An exposed helix that mixes leucine and isoleucine with polar and positively charged side chains poses an awkward problem: a binder has to cover the greasy groups without leaving their polar neighbours buried and unpaired. Such a helix, with basic residues on a nearby loop and strand, formed the site on this target, a Thalassococcus protein of the polyketide cyclase / dehydrase and lipid transport family.

The target sequence was: MEITAQEDIEGSLEQVFDGLSNFEQFERAILRRGVDVRRIDEVDEPTVGMRWASEFRYRGKTRQAEITLTRFDRPNAMQFQSTSAGLTVITDLECLSLSRSRTRVSITCTLKPKTLSARILVQSIKLARSSVQRKFRARASDFAREFEKKLKTG

The starting design, a 93-residue minibinder, was: MSVEEILEELKKSDSPLLKIEYKAEKSLYDEIKKKLKEGKLGEESNESAPQFFAFAQDILEKIDASKNKEEYALFERAILLFIKYVDDVFFNN

The predicted pose of the binder on its target:
Amino acid sequence: MEITAQEDIEGSLEQVFDGLSNFEQFERAILRRGVDVRRIDEVDEPTVGMRWASEFRYRGKTRQAEITLTRFDRPNAMQFQSTSAGLTVITDLECLSLSRSRTRVSITCTLKPKTLSARILVQSIKLARSSVQRKFRARASDFAREFEKKLKTG
Amino acid sequence: MSVEEILEELKKSDSPLLKIEYKAEKSLYDEIKKKLKEGKLGEESNESAPQFFAFAQDILEKIDASKNKEEYALFERAILLFIKYVDDVFFNN
């Protein structure tokens, strides 16, 4: 099952991709929103095998995830694998140059359940797909507009 | 094994949890069959199918597989067959 979003961003391909791969800025932004995230390796530059541990609250319970950068093809694409309990999520991010100053960012989340409980959860998501997709795309749009502002200021 | 056959096995179970699961699963199955025959499947967005799977999560949390392996195995088989049935009906055309 896939959930997708696409946003066009004012910026060159390299500018947009490099801003999206500034993971320290994302870590700080996530922390400010109340989601605990931390690196569990110490590499200095984006490289396959970078890993994060995250804790967050969802429906009254503390949930844990581990995120791994599994593909890094600058300036075109990156891929993350996230695992939480019995659910694996593959996140593909692709950047495509539309012009010298415009870049299209496509995000695909592929849900792969590994346990019975995760299969039941994914079935619920499938049956509510249009609502889930709408919310995901709204959040991607909000992020894209904030991200665009940050690129212009600095 | 078909969804109809697994529903009969749920019905025959002595497990209170599986009897509850049977009633919920049978109710949704009958609703889907009726809507298919009437050509109304997907007409109303207020569907009982998401509510059923949320309920199934609650049942799964109550099943103690370490104490009753047969109860867990029958529940698992029933849910997986029903997930496939729902997929075939709603998404696989």

Every structure and outcome here reflects a computed view of the interface, not an experiment. The binder met the site with its third and fourth helices. Each round mutated the working design, meaning the best so far; mutated residues are always the binder's, and the partners they touched are the target's.

The first round combined Asp87His and Phe91Glu in helix 4. Asp87 had hydrogen-bonded to Gln123 and formed a salt bridge with Lys126, while Phe91 lay against Lys126 and Leu127. For this variant, the predicted strength of binding shrank sharply. No reliable pose emerged, and the lost charge pair, the lost ring or both could have been responsible.

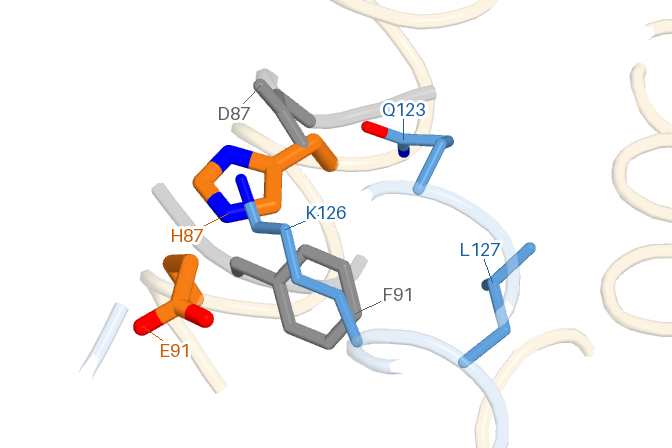
Asp87His and Phe91Glu overlaid on the earlier pose by target Gln123, Lys126 and Leu127, with old side chains gray, new ones orange and target residues blue. The close-ups each come from a single predicted structure, whose polar contacts are dashed; the discussion ignores those that don't recur across predictions.

Ile83Thr changed a helix 4 residue that had touched Arg119 and Gln123. The binder carrying it was predicted to roughly match the working design and was not kept. Threonine retained only Gln123, but the binder's Pro50 gained a backbone hydrogen bond to Ser124, among other small shifts that may have compensated.

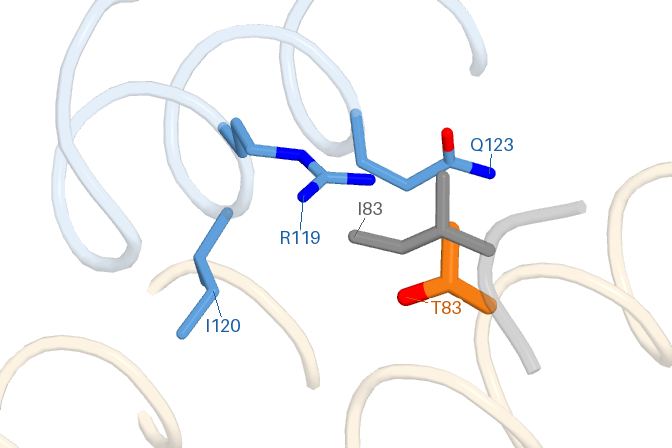
Ile83Thr beside target Arg119, Ile120 and Gln123.

In helix 3, Phe53Leu came with Leu60Phe. Phe53 had spanned Ile120, Gln123 and Leu127, and Leu60 had met Leu116 and Ser117. The variant was expected to associate far less readily and could not be placed with confidence. A hollow at 53 or crowding at 60 would be plausible causes.

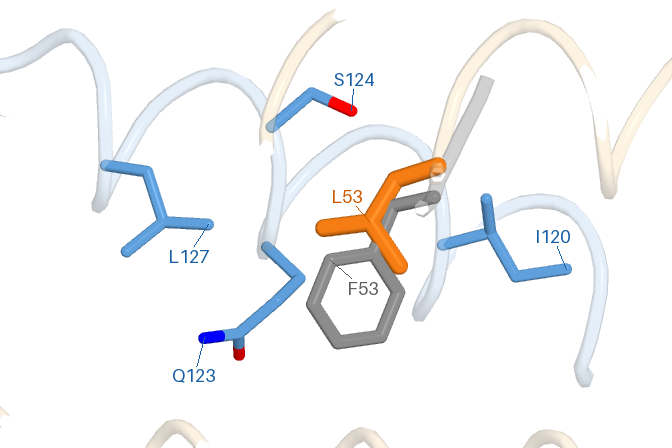
Phe53Leu among target Ile120, Gln123, Ser124 and Leu127.

Phe91Met, on its own, replaced the ring lying over Lys126 and Leu127. Computed binding weakened greatly, leaving no dependable pose. Methionine is hydrophobic but flexible, so greasiness alone seemed insufficient here.

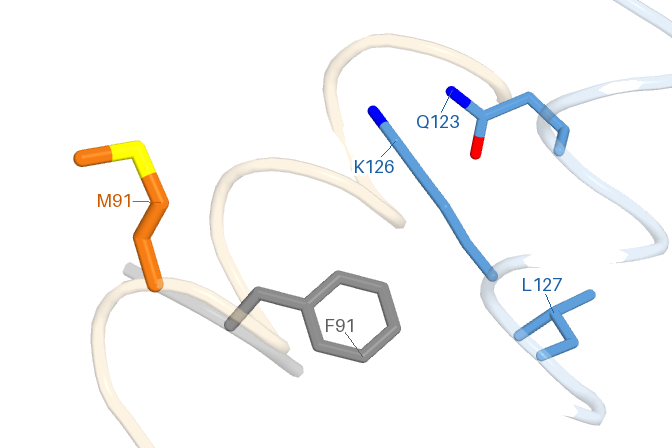
Phe91Met near target Gln123, Lys126 and Leu127.

Glu76Gly removed a helix 4 side chain that had rested on Leu116. This binder was predicted to underperform the working design badly, and its placement was uncertain. Glycine offers no side chain to pack and tends to loosen helices, either of which might have mattered.

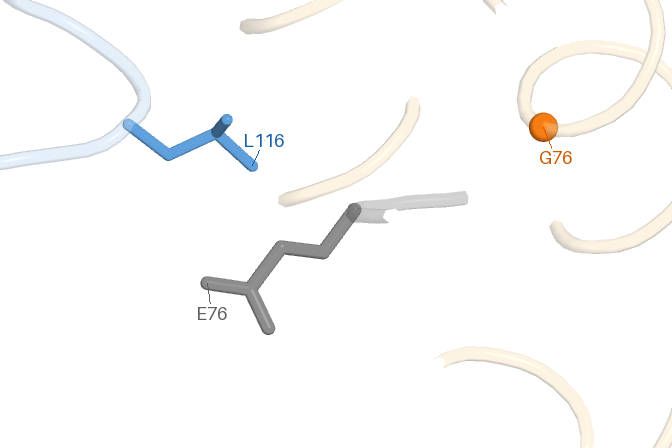
Glu76Gly overlaid on the earlier pose beside target Leu116.

The next round paired Ala49Met in helix 3 with Leu80Asn in helix 4, where the old residues had touched Leu127 and Leu116 respectively. The modelled variant associated about as readily as before and was set aside. Met49 stayed on Leu127, while Asn80 hydrogen-bonded to Arg119, perhaps a fair exchange for the lost packing.

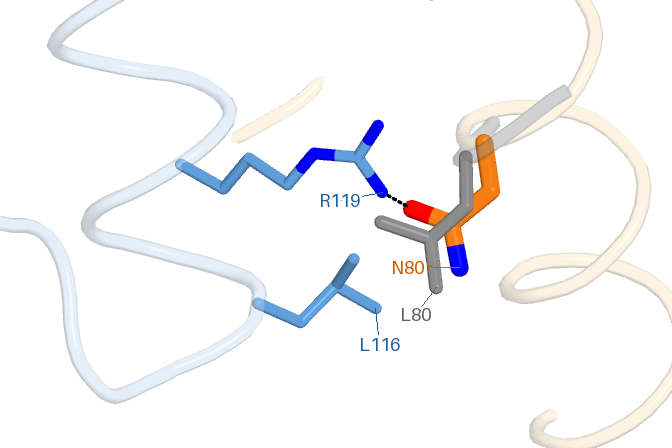
Leu80Asn with target Leu116 and Arg119.

Leu60Ile and Tyr72Ala followed. Leu60 had sat against Leu116 and Ser117, whereas Tyr72, in helix 4, only grazed Leu116. Predicted binding strength fell steeply, with no convincing pose. Both mutations reshaped the surroundings of the target's Leu116, suggesting a need for close fit there, though their effects could not be separated.

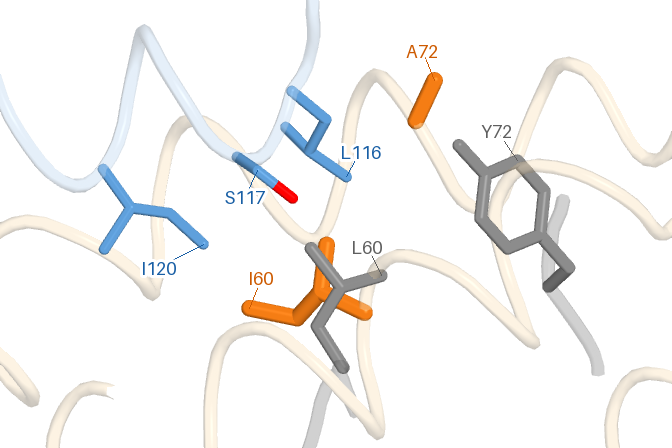
Leu60Ile and Tyr72Ala around target Leu116, Ser117 and Ile120.

Ala56Gly removed a helix 3 methyl group from against Ile120, while Phe91Lys replaced the ring on Lys126 and Leu127. The resulting binder plainly underperformed the working design in the prediction. Its pose shifted, Gly56 scarcely reached Ile120, and Lys91 found no lasting partner, possibly because the target's Lys126 repelled it.

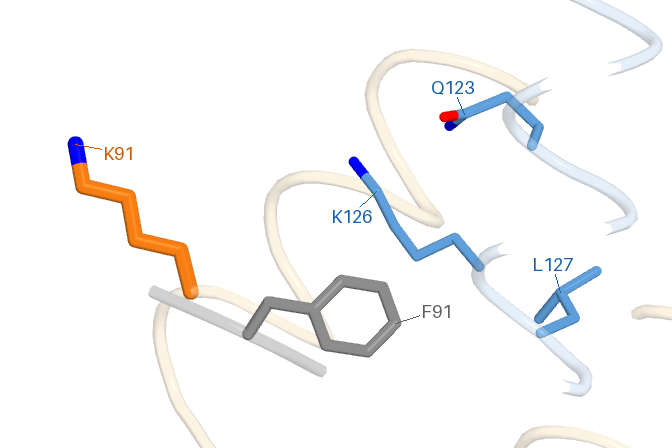
Phe91Lys near target Gln123, Lys126 and Leu127.

Phe91Ile put a branched aliphatic group in place of that same ring. The variant was predicted to associate much less readily and had no trustworthy pose. Taken with methionine, this suggested that Lys126 and Leu127 on the target were better served by a broad, flat face.

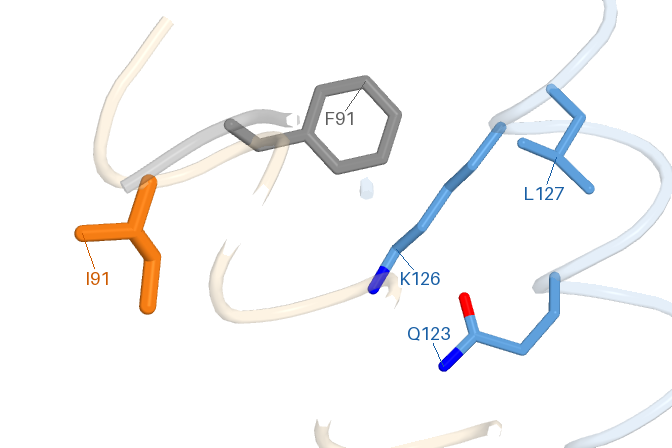
Phe91Ile with target Gln123, Lys126 and Leu127.

Still on the starting sequence, Glu61Asp shortened the helix 3 acid paired with the target's Lys61, and Val86Thr altered a helix 4 contact with Leu127. Predicted binding strength grew, and this became the working design. Asp61 kept the salt bridge, and Thr86 held Leu127 while adding a hydrogen bond to Gln123. The binder's Pro50 also picked up Ser124 and Ala128. Threonine supplies a hydroxyl in a valine-like shape, an attractive explanation, but neither mutation was tested alone.

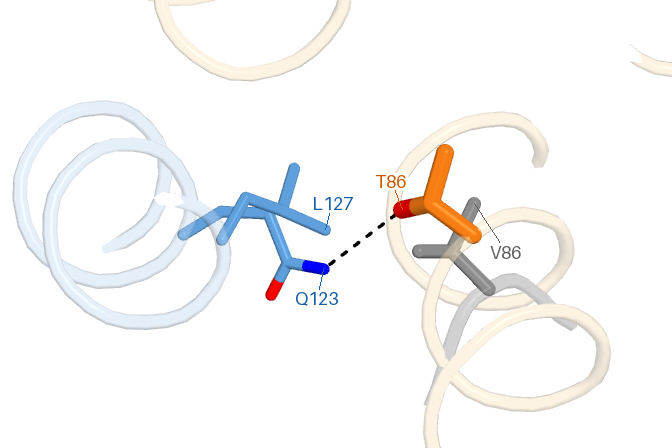
Val86Thr beside target Gln123 and Leu127.

Pro50His was then combined with Phe91Trp. Pro50, in helix 3, had touched Ser124, Leu127 and Ala128, and Phe91 still covered Lys126 and Leu127. This binder roughly matched the working design in computed binding and was not adopted. His50 hydrogen-bonded to Ser124 but left Leu127. Trp91 preserved the phenylalanine's contacts, consistent with a preference for an aromatic ring.

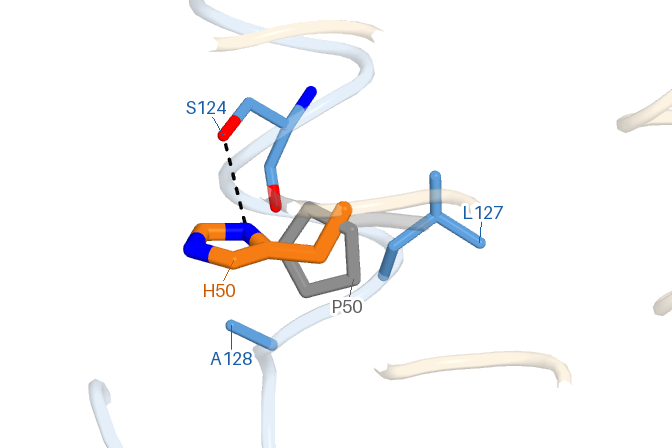
Pro50His by target Ser124, Leu127 and Ala128.

Ala49Ile and Leu80Val changed residues that had leaned on Leu127 and Leu116 respectively. The variant was expected to associate about as readily, so the working design stood. Ile49 kept its contact, while Val80 merely brushed Leu116 and Arg119. Both positions again appeared tolerant.

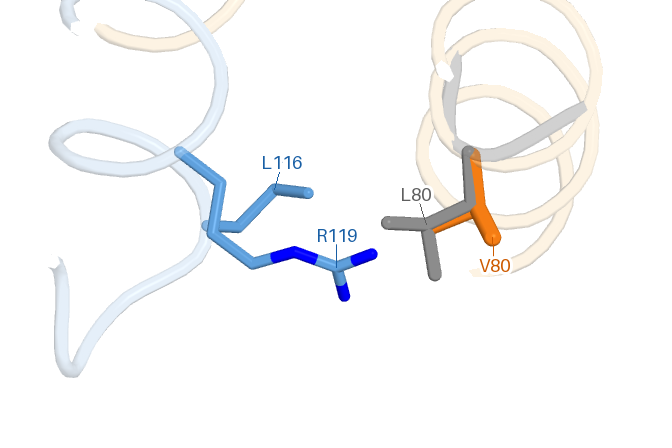
Leu80Val with target Leu116 and Arg119.

Gln57Leu replaced a helix 3 amide that had hydrogen-bonded to Ser117 and lain against it, Arg59 and Ile120. Modelled binding strengthened, and the mutation was carried forward. Leu57 retained that packing, reached Leu121 and hydrogen-bonded through its backbone to Arg59. Covering more of the hydrophobic patch probably outweighed losing the bond to serine.

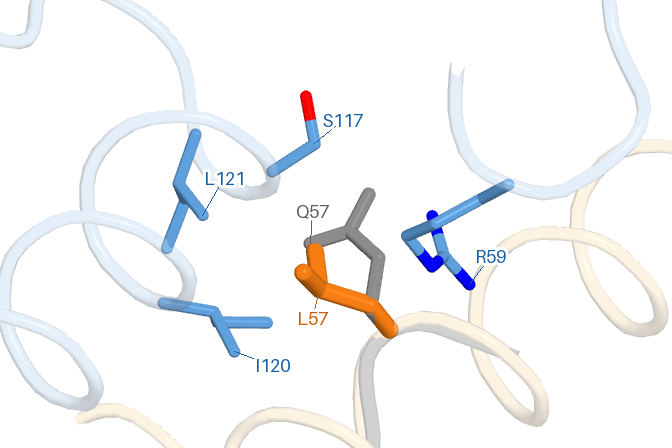
Gln57Leu among target Arg59, Ser117, Ile120 and Leu121.

Glu76Phe exchanged the acid resting on Leu116 for an aromatic ring. The binder was predicted to fall far short of the working design, with no well-defined pose. Since glycine had also fared badly, glutamate's shape or charge may have mattered, although its modest contact did not explain such sensitivity.

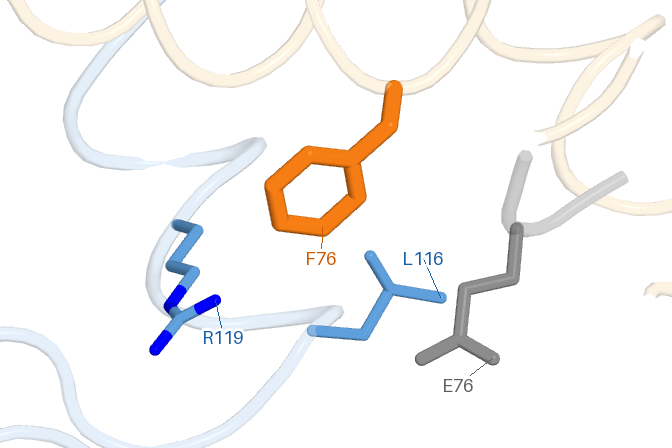
Glu76Phe overlaid on the earlier pose by target Leu116 and Arg119.

Leu57Ser and Glu76Leu came together, replacing the leucine over Ile120 and Leu121 and the glutamate on Leu116. The variant was computed to associate far less readily, and its position was unresolved. Serine would likely uncover the hydrophobic patch, but losing Glu76 could have been enough.

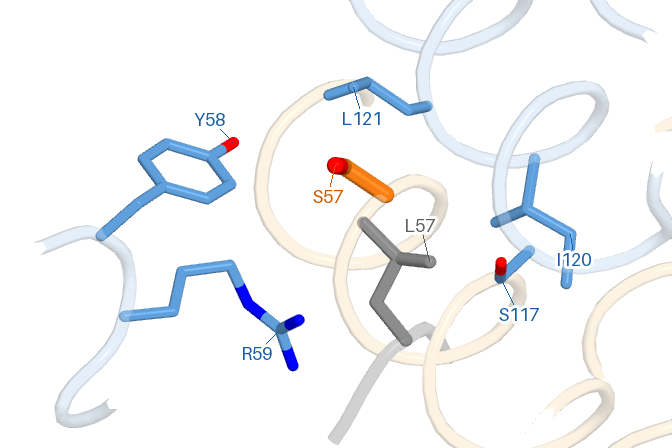
Leu57Ser overlaid on the earlier pose near target Arg59, Ser117, Ile120 and Leu121.

Asp58Ser and Asp61Phe changed helix 3 acids that had both formed salt bridges with the target's Arg59, Asp61 also reaching its Lys61. Expected binding strength dropped heavily, and no credible pose remained. This basic patch seemed to need acidic partners, though the bulk of phenylalanine might also have interfered.

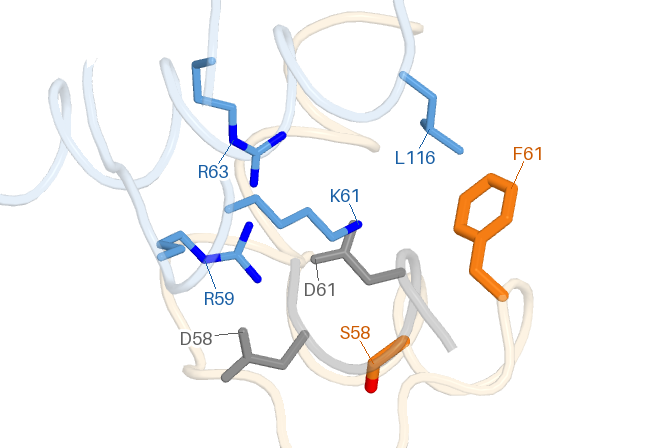
Asp58Ser and Asp61Phe overlaid on the earlier pose by target Arg59, Lys61, Arg63 and Leu116.

Leu57Met was paired with Ile83Glu. Leu57 had contacted Arg59, Ser117, Ile120 and Leu121, and Ile83 had met Arg119, Ile120 and Gln123. This binder was predicted to underperform the working design. Met57 held only Ile120 and Leu121, while Glu83 left Ile120 and formed a salt bridge with Arg119. The new charge pair apparently did not repay the lost contacts.

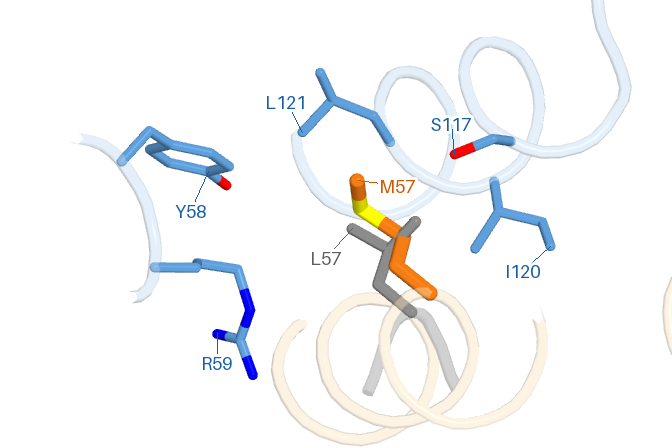
Leu57Met among target Arg59, Ser117, Ile120 and Leu121.

Asn46Lys and Pro50Ser both fell in helix 3. Asn46 had no steady partner, whereas Pro50 had touched Leu127 and Ala128 and made a backbone hydrogen bond to Ser124. The variant was predicted to associate more readily and was kept. Ser50 added hydrogen bonding to the side chain and backbone of Ser124, Lys46 only skimmed Leu127, and the binder's Thr86 slipped off that leucine. The contacts pointed toward serine, but its contribution was not isolated.

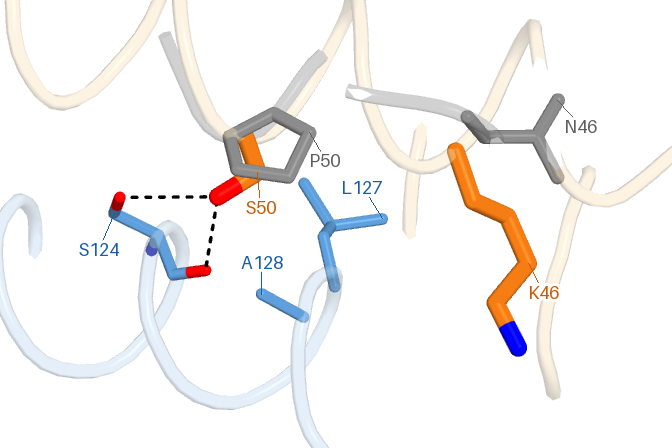
Pro50Ser and Asn46Lys near target Ser124, Leu127 and Ala128.

That variant was the best overall, carrying Asn46Lys, Pro50Ser, Gln57Leu, Glu61Asp and Val86Thr. It had a confidently modelled interface and was predicted to bind far better than the start.

Its sequence was: MSVEEILEELKKSDSPLLKIEYKAEKSLYDEIKKKLKEGKLGEESKESASQFFAFALDILDKIDASKNKEEYALFERAILLFIKYTDDVFFNN

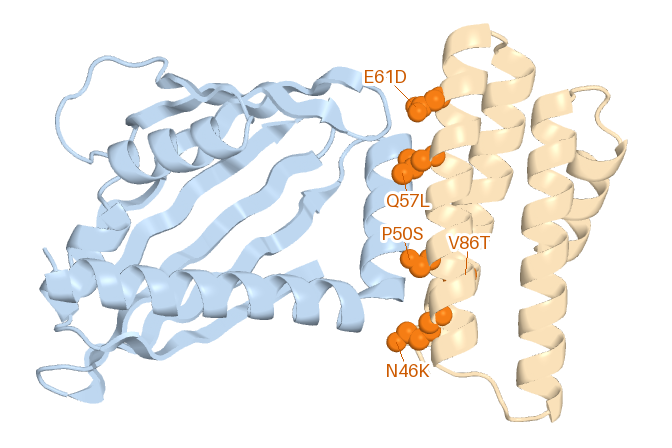
The final complex, with the target pale blue, the binder pale orange and side chains that differ from the start as orange spheres.

Taken together, the predictions favored a hydrophobic cover over the target's Leu116, Ile120, Leu121 and Leu127. On the binder, that meant leucine at 57 and an aromatic ring at 91, alongside Phe53 and Leu60, which were only changed in pairs, and the untested Phe75, Ile79 and Phe90. Around that cover, the favored designs supplied matching polar groups: acids at binder positions 58 and 61 for the target's Arg59 and Lys61, Asp87 for its Gln123 and Lys126, and small hydroxyl side chains at 50 and 86 for its Ser124 and Gln123, all on the evidence of paired mutations. Binder positions 49 and 80 left room for variation, and 83 accepted threonine. The predictions argued against replacing Glu76, putting a nonaromatic residue at 91, stripping away the acids that faced basic side chains, or disturbing the fit around the target's Leu116 at binder positions 60 and 72.